Designing an antibody against a carboxymuconolactone decarboxylase family protein

This site mixes oily and charged chemistry on a largely helical surface, so a binder must cover nonpolar patches without leaving the neighbouring polar groups short of partners. The target is a carboxymuconolactone decarboxylase family protein from Neobacillus, possibly a single domain of it, and the binder is an antibody Fv. All structures and binding effects described here are computed, and none is measured.

Target sequence: MQQKTTKDWRDTIKEYDPEMDEKLFNYIGHILARESEIPRKYKELLLVATSSAMRNLSSLESHAQGALNHGATKKEIYEAISLASLSAGVPAFIEGLKVLEQLK

Starting design: VH: EVQLVESGGGLVRPGRSLRLSCTVSGFTFSSYPMSWVRQAPGKGLEWISFIGITKHGGTKEYAASVKGRFTISRDDSKNIAYLQMNSLKTEDTAVYYCTRSLPYYIWGRYIINMDVWGQGTTVTVSS VL: DIQMTQSPSSLSASVGDRVTITCRTSQDVGYFLAWYQQKPGKAPKLLIFDTSSLHTGVPSRFSGSGSGTVFTLTISSLQPEDFAAYYCQQNFSRPLTFGQGTRLEIK

Predicted structure:
């Protein structure tokens, strides 16, 4: 059994519907990457908070890294994660802290 | 200090093999995807290979010009990335750069922005 | 593969000039475009990613804009240290591809 043959969900979309894969990536660029009223750092921190609330830890990690890439501090990421507790309870916050501890 | 140091370049005849190494320091290597980029003398940049982090499945990617001949790998315990280059051709002559990408993985895709580059190692393939 | 064409291939400009380099892509890459600077004998340096995001430590005279298939790198007030080659790179699809480069010479 090959250790690296497990497909991620993106590879599945590309296999079945390559046009959808391209549209999804353009969609991400349109919302996240383009210049807009909310500076990129804060878009990323908002997505950290919502990802934490949804307990989507892989998304949380991606957006925490995006925030760091745009000048956020780990303290700001901690605060974004802590906001999830107000909408989704303390367990969401606790789970999010695991991602923060592993960030570089 | 973040550093990438390539080694293993040299002069070889066509059809032979070389193994390039990229020794990293100053950062948590296992958290960063890596690429190899080459530049032929007097020419532009060509991305040739990528390896993701093990946490995300360690996906390997290759440019068509090297696919089937080159193999990228990483040893996180030793802080080394490798490029095994088989069946070398004269058109493989270039400076080979090891690169680190910003850790940016969104919706199952790495967005590869190479923020740190090594000094390069020269590979010359000639008769 | 996505072809990336830069214009001009080379240019000369004076210190203090505003310089614009254009990158055209053979298909829509959204906003996933980076710019690199390479000085002679040196490895490239990341300037800009995601079209307009300035990498840490890059002077603010550098800026990027565009979307889709046309992108620009602008240097608002050219300095002597900006003599270099400049490359665009798309991140939309694999393989990653670079433009052929633009050589900027200071008069």
């Amino acid at each position: 059994m090959q250790q690296k043959t497990t497909k991620d969900w993106r590879d599945t979309i590309k296999e079945y519907d390559p046009e959808m894969d391209e549209k999804l990536f353009n969609y991400i660029g349109h919302i996240l990457a383009r210049e807009s009223e909310i500076p990129r750092k804060y878009k990323e921190l908002l997505l950290v908070a919502t990802s934490s609330a949804m307990r989507n830890l892989s998304s949380l990690e991606s957006h925490a890294q995006g925030a760091l890439n745009h000048g956020a501090t780990k303290k700001e990421i901690y605060e974004a994660i802590s906001l999830a507790s107000l909408s989704a309870g303390v367990p969401a916050f606790i789970e999010g802290l695991k991602v923060l501890e592993q960030l570089k | 200090e973040v550093q990438l140091v390539e080694s293993g370049g040299g002069l070889v005849r066509p059809g032979r093999s070389l193994r390039l190494s990229c020794t990293v320091s100053g950062f948590t290597f296992s958290s960063y995807p890596m690429s190899w980029v080459r530049q032929a003398p007097g020419k532009g940049l060509e991305w040739i290979s990528f390896i993701g982090i093990t946490k995300h499945g360690g996906t390997k990617e290759y440019a068509a010009s090297v696919k089937g001949r080159f193999t990228i790998s990483r040893d996180d315990s030793k802080n080394i990335a490798y490029l095994q280059m088989n069946s070398l051709k004269t058109e493989d002559t270039a400076v080979y750069y090891c690169t680190r990408s910003l850790p940016y993985y969104i919706w199952g895709r790495y967005i590869i922005n190479m923020d740190v580059w090594g000094q390069g190692t020269t590979v010359t393939v000639s008769s | 593969d996505i072809q990336m064409t830069q214009s001009p291939s080379s240019l000369s400009a004076s210190v203090g000039d505003r310089v614009t380099i254009t990158c055209r892509t053979s298909q829509d890459v959204g906003y996933f475009l980076a710019w690199y600077q390479q000085k002679p004998g040196k490895a490239p340096k990341l300037l800009i990613f995601d079209t307009s995001s300035l990498h840490t430590g890059v002077p603010s005279r550098f800026s990027g804009s565009g979307s889709g298939t046309v992108f620009t790198l602008t240097i608002s007030s050219l300095q002597p240290e900006d003599f270099a080659a400049y490359y665009c790179q798309q991140n939309f699809s694999r393989p990653l591809t670079f433009g052929q480069g633009t050589r900027l010479e200071i008069k």

Numbering runs sequentially along each chain rather than by an antibody scheme. Binder residues are labelled heavy or light, and all others belong to the target. Each step is compared with the baseline, the best design so far.

1. What does heavy Pro103Phe + light Phe32Leu + light Phe92Tyr do? It is predicted to be harmful. In the baseline, heavy Pro103 in CDR-H3 rests against Gln65, light Phe32 in CDR-L1 covers Phe25 and Gly29, and light Phe92 in CDR-L3 meets Glu22, Phe25 and Asn26. The variant cannot be placed reliably, so its contacts are unknown and no one mutation can be blamed.

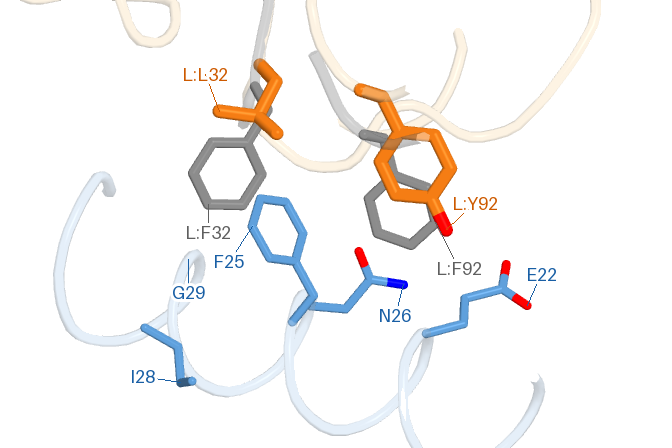
Light Phe92Tyr and Phe32Leu near Glu22, Phe25, Asn26 and Gly29, with old side chains gray, new ones orange and target residues blue. In every panel, a dashed line is a polar contact in that particular model; a bond that most other predictions lack is treated as absent in the text.

2. How does light Phe32Leu + light Ser53Asn + light Phe92Lys fare? Harm is again predicted, with an uncertain binding mode. The set removes two rings from around Phe25 and replaces the CDR-L2 serine that hydrogen-bonds to His70. Both steps so far include light Phe32Leu, which hints that a flat ring covers Gly29 better than a branched side chain.

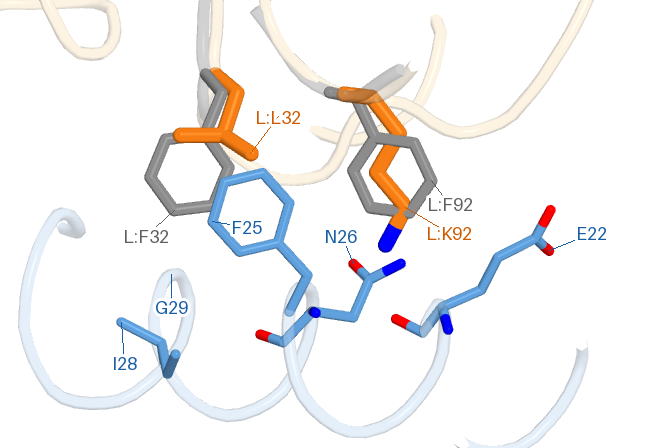
Light Phe92Lys and Phe32Leu, overlaid on the earlier design's pose, near Glu22, Phe25, Asn26 and Gly29.

3. What about heavy Tyr105Arg + heavy Trp107Val in CDR-H3? The pair is predicted to be helpful and becomes the baseline. Heavy position 105 trades a hydrogen bond to Asp8 for one to Ser58, keeping its backbone bond to Ser62. The smaller heavy Val107 gives up Tyr27 and Ile28 but stays against Trp9 and adds a backbone hydrogen bond to it. Heavy Tyr104 also gains packing on Glu44 and Gly66, so the benefit may come from the whole loop settling differently.

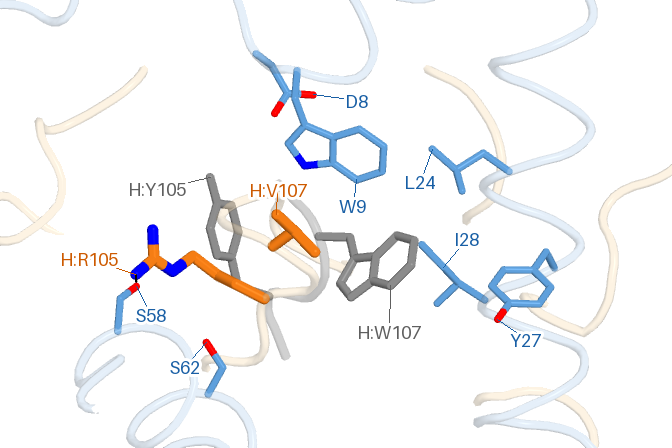
Heavy Trp107Val and Tyr105Arg with Asp8, Trp9, Tyr27, Ile28, Ser58 and Ser62.

4. What follows from heavy Leu102Phe + heavy Ile111Met + light Asp28Tyr? The prediction is that they are very harmful. The two CDR-H3 residues keep their respective partners, Asn69 and Phe25. Light Tyr28 in CDR-L1 only grazes Glu22 and Asn26, while light Phe92 loses its packing on Asn26. These small shifts do not explain so large a drop.

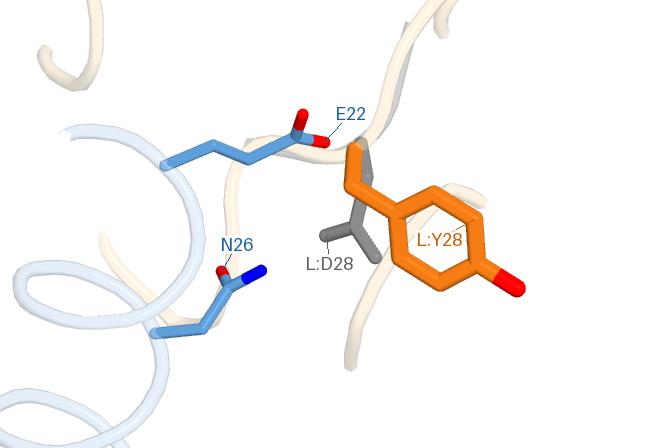
Light Asp28Tyr beside Glu22 and Asn26.

5. How does the design respond to light Gly30Leu + light Asp50Trp + light Phe92Trp? This set is also predicted to be very harmful, and its placement is unreliable. All three light-chain CDRs gain bulk, including at a glycine just brushing Asn26. Light Asp50 had packed on Ala33 and formed a salt bridge with Arg40, which tryptophan cannot do. Crowding and the missing charge are both plausible causes.

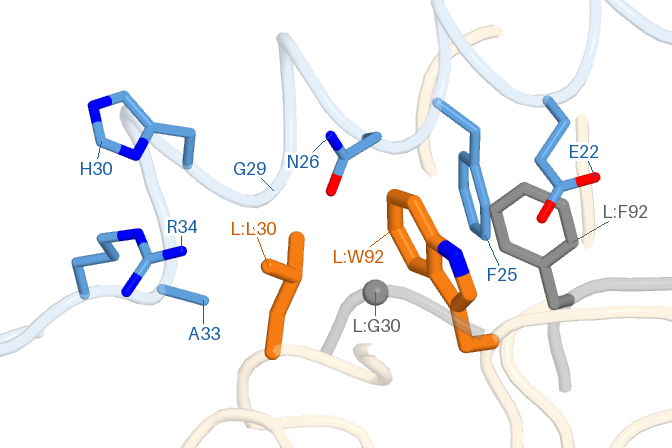
Light Phe92Trp and Gly30Leu near Glu22, Phe25, Asn26, Gly29 and Ala33.

6. What is the effect of heavy Thr28Trp + heavy Pro103Tyr? Together they are predicted to be harmful. Heavy position 28 in CDR-H1 touches Lys104 either way. Heavy Tyr103 keeps Gln65 and adds a backbone hydrogen bond to Asn69, but neighbouring heavy Tyr104 loses its bonds to Arg40 and Glu44. Proline restricts the backbone and may help hold this loop in shape.

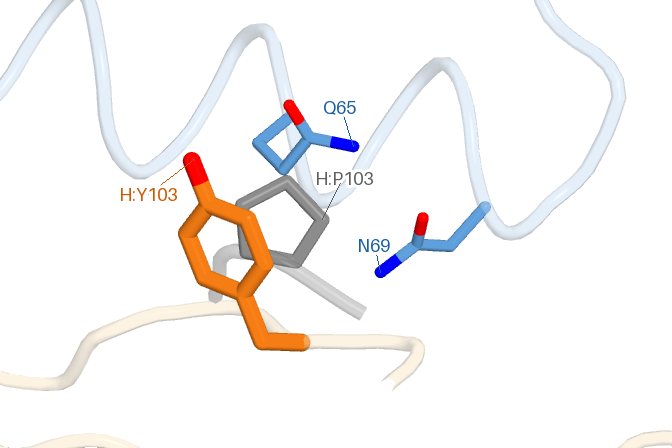
Heavy Pro103Tyr beside Gln65 and Asn69.

7. What happens with heavy Arg105Lys + heavy Val107Leu + light Asn91Arg? They are predicted to be severely harmful, and no dependable pose emerges. The heavy mutations are chemically mild, though they fall on residues bonded to Ser58, Ser62 and Trp9. Light Asn91 in CDR-L3 only skims Phe25, and a long, charged arginine may fit poorly beside that ring, but this step cannot separate the effects.

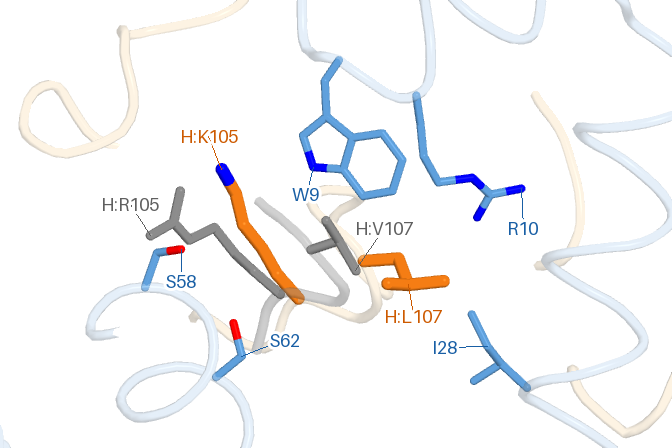
Heavy Val107Leu and Arg105Lys near Trp9, Ile28, Ser58 and Ser62.

8. What does heavy Arg109Phe do on its own? This CDR-H3 mutation is predicted to be helpful and is carried forward. The arginine made a salt bridge with Asp8 but sat close to the like-charged Arg10. Phenylalanine instead packs against Trp9, Arg10 and Phe25, while heavy Lys60 gains contacts with Thr5. Relieving the repulsion and covering aromatic surface probably outweigh the lost salt bridge.

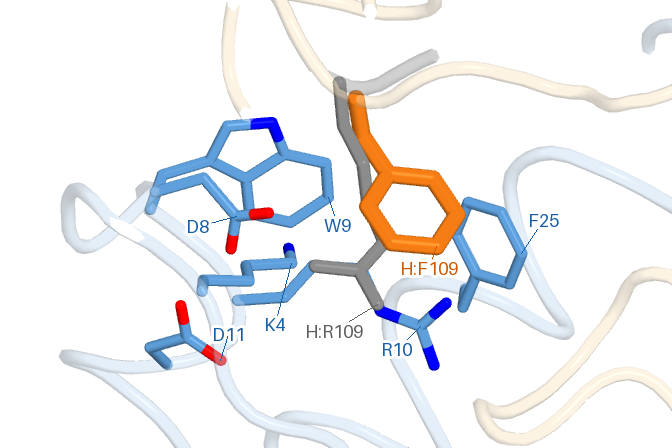
Heavy Arg109Phe among Asp8, Trp9, Arg10 and Phe25.

9. How does heavy Pro103Phe + light Tyr31Pro compare? It is predicted to be harmful. Light Tyr31 in CDR-L1 spans His30, Ala33 and Arg34, whereas the compact proline reaches only Gly29 and Ala33. Heavy Phe103 keeps Gln65 and bonds to Asn69 through the backbone, while heavy Tyr104 loses Glu44, much as in step 6. Either mutation could carry the cost.

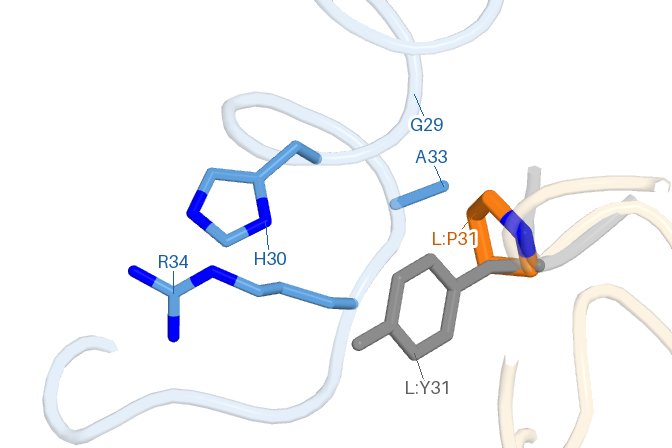
Light Tyr31Pro with Gly29, His30, Ala33 and Arg34.

10. What comes of light Arg94Asp in CDR-L3? The charge reversal is predicted to be very harmful. The arginine has no lasting target contact, but the aspartate lands near the likewise negative Asp11. Backbone hydrogen bonds from heavy Lys60 to Thr5 and heavy Ile106 to Trp9 also disappear. Repulsion may unsettle the target's N-terminal stretch, so even a residue without a partner can matter.

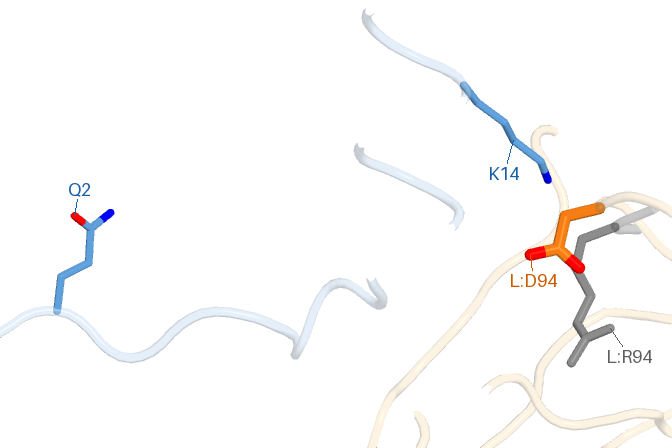
Light Arg94Asp with Gln2 and Lys14.

11. What if heavy Val107Trp restores the original residue? The reversal is predicted to be harmless, with no clear gain, so the baseline keeps valine. Tryptophan retains the packing and backbone bond at Trp9 and reaches Ile28, while heavy Tyr104 loses its contacts with Glu44 and Ser62. This position seems to accept either a small or a large nonpolar side chain.

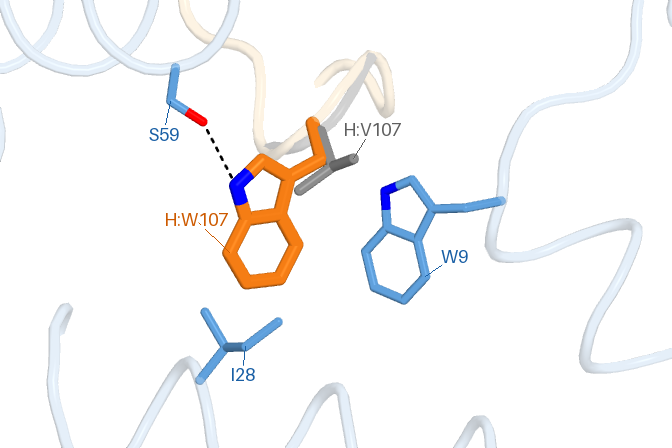
Heavy Val107Trp with Trp9, Ile28 and Ser59.

12. And what of the other reversal, heavy Arg105Tyr? It too is predicted to be harmless, and arginine stays. Tyrosine adds packing on Glu61 and Ser62 and a hydrogen bond to Glu61, while heavy Leu102 loses Asn69 and heavy Tyr104 loses Glu44. Both residues make the backbone bond to Ser62, which may matter more than the side chain. Neither reversal assigns credit for step 3.

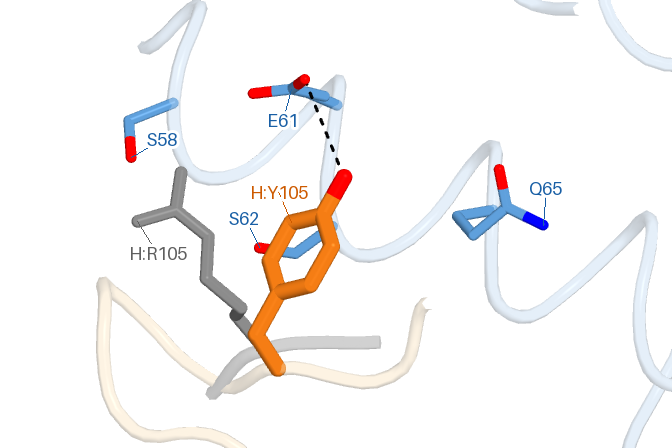
Heavy Arg105Tyr with Ser58, Glu61, Ser62 and Gln65.

13. Where does heavy Ile106Phe + light Phe49Thr + light Asp50Val lead? The set is predicted to be very harmful, with no trustworthy pose. In the baseline, heavy Ile106 in CDR-H3 nestles against Phe25 and Ile28, and framework residue light Phe49 covers Asn69 and His70. The mutations enlarge the first, shrink the second and remove the charge facing Arg40, and any of these could be costly.

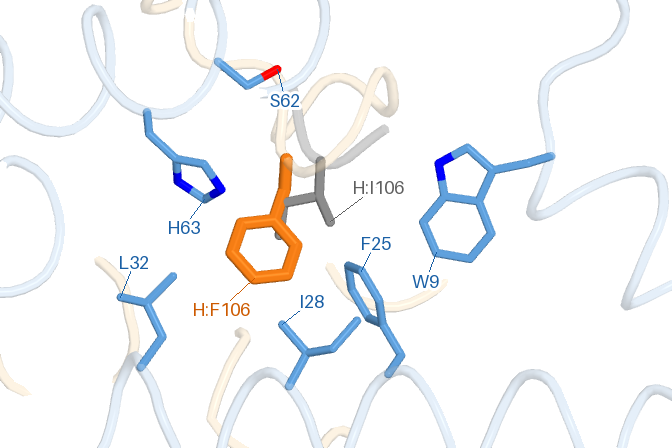
Heavy Ile106Phe near Trp9, Phe25, Ile28 and Leu32.

14. What does heavy Tyr104Phe change? Removing this CDR-H3 hydroxyl is predicted to be harmless, and the baseline is retained. The hydrogen bonds to Arg40 and Glu44 vanish, but the ring still lies against Glu44, Ser62 and Gly66. Packing appears to be the main contribution, perhaps because the hydrogen bonds only repay the cost of taking the hydroxyl out of water.

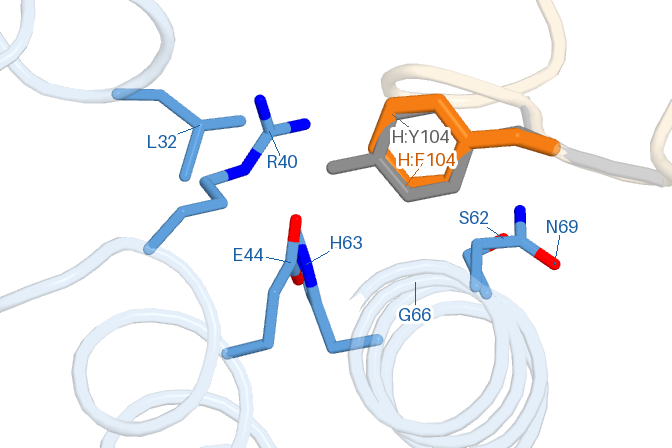
Heavy Tyr104Phe among Arg40, Glu44, Ser62 and Gly66.

15. How does light Gly30Asn + light Tyr31Arg + light Ser53Ala turn out? The predicted harm is large. Light Asn30 still hydrogen-bonds to Asn26. Light Arg31 bonds to the Ala33 backbone and reaches Glu35, but leaves His30 and brings positive charge beside Arg34. Light Ala53 cannot make the serine's hydrogen bond to His70, and the heavy chain loses backbone bonds to Thr5 and Ser62. The new contacts apparently do not offset these losses.

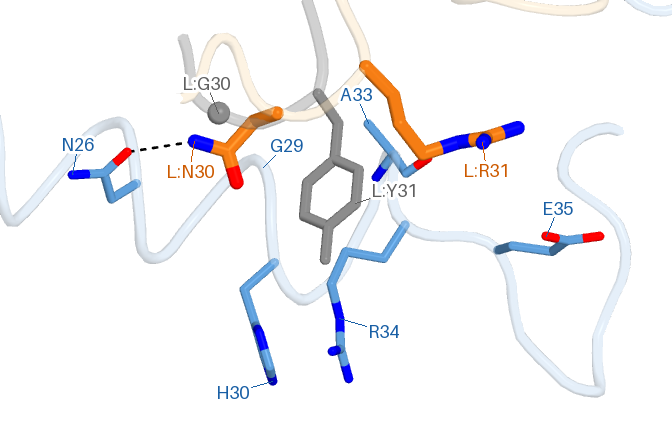
Light Tyr31Arg and Gly30Asn with Asn26, His30, Ala33, Arg34 and Glu35.

16. What results from light Asp50Asn + light Ser52Thr in CDR-L2? The pair is predicted to be very harmful. Asparagine has nearly the shape of aspartate but no charge, and it loses both the Arg40 salt bridge and firm packing on Ala33. Light position 52 only brushes Glu35 before and after. The lost charge is the likelier cause, consistent with steps 5 and 13, although light Asp50 is never mutated alone.

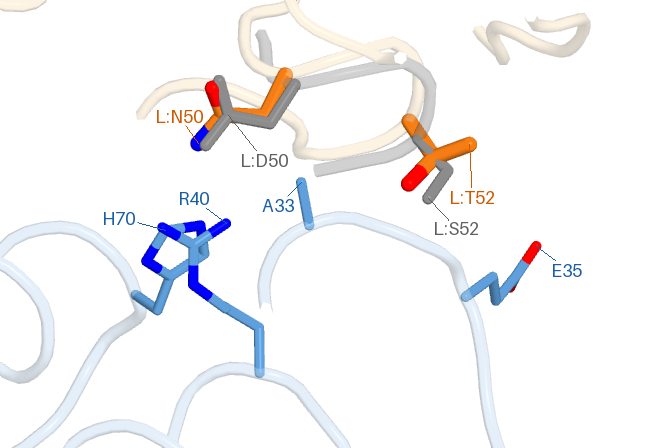
Light Asp50Asn and Ser52Thr with Ala33, Glu35, Arg40 and His70.

17. What does heavy Val107Trp + heavy Phe109Tyr + light Gly30Ser bring? The combination is predicted to be helpful and becomes the baseline. Heavy Trp107 reaches Ile28 again. Heavy Tyr109 keeps the ring's packing, extends it to Asp8 and hydrogen-bonds to Arg10. Light Ser30 packs on Asn26 and bonds to its backbone, where glycine offered only a main-chain bond. Tryptophan alone makes little difference in step 11, so the gain may lie with the new hydroxyls or the combination.

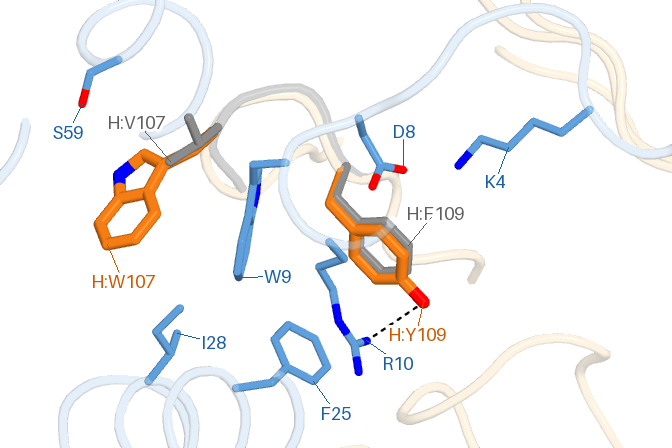
Heavy Phe109Tyr and Val107Trp with Asp8, Trp9, Arg10, Phe25 and Ile28.

18. What is the outcome of light Asp28Ser + light Phe92Gly? The pair is predicted to be harmless, without displacing the baseline. Light Ser28 preserves a hydrogen bond to Asn26. Light Gly92 keeps the backbone bond to Arg10 but gives up packing on Glu22, Phe25 and Asn26. Light Ser30 gains contacts with Phe25 and may compensate, so the ring seems dispensable in this setting.

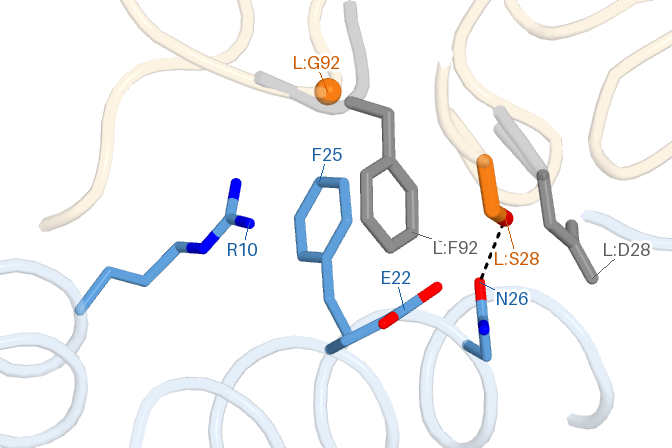
Light Phe92Gly and Asp28Ser with Arg10, Glu22, Phe25 and Asn26.

The best design comes from step 17 and is predicted to bind far better than the start, with a confidently modelled interface. Its net mutations are heavy Tyr105Arg + heavy Arg109Tyr + light Gly30Ser.

Final design: VH: EVQLVESGGGLVRPGRSLRLSCTVSGFTFSSYPMSWVRQAPGKGLEWISFIGITKHGGTKEYAASVKGRFTISRDDSKNIAYLQMNSLKTEDTAVYYCTRSLPYRIWGYYIINMDVWGQGTTVTVSS VL: DIQMTQSPSSLSASVGDRVTITCRTSQDVSYFLAWYQQKPGKAPKLLIFDTSSLHTGVPSRFSGSGSGTVFTLTISSLQPEDFAAYYCQQNFSRPLTFGQGTRLEIK

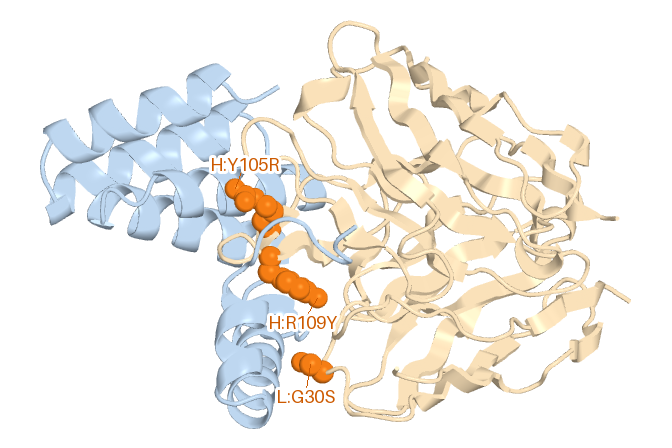
The final complex, with the target pale blue, the binder pale orange and side chains that differ from the start as orange spheres.

The predictions favor a CDR-H3 that covers the target's Trp9, Phe25 and Ile28 with nonpolar side chains and makes backbone hydrogen bonds to Trp9 and Ser62. They prefer an uncharged ring at heavy 109, beside Arg10. They accept tyrosine or phenylalanine at heavy 104, arginine or tyrosine at heavy 105, and valine or tryptophan at heavy 107.

On the light chain, they favor Asp50 facing the target's Arg40, aromatic Tyr31 and Phe32 along the helix around Gly29, and small polar Ser30 and Ser53 against Asn26 and His70. These preferences, like those for keeping heavy Pro103 and heavy Ile106, rest on combined mutations and are less certain. The clearest thing to avoid is like charge at close range: negative at light 94 near Asp11, or positive at heavy 109 near Arg10.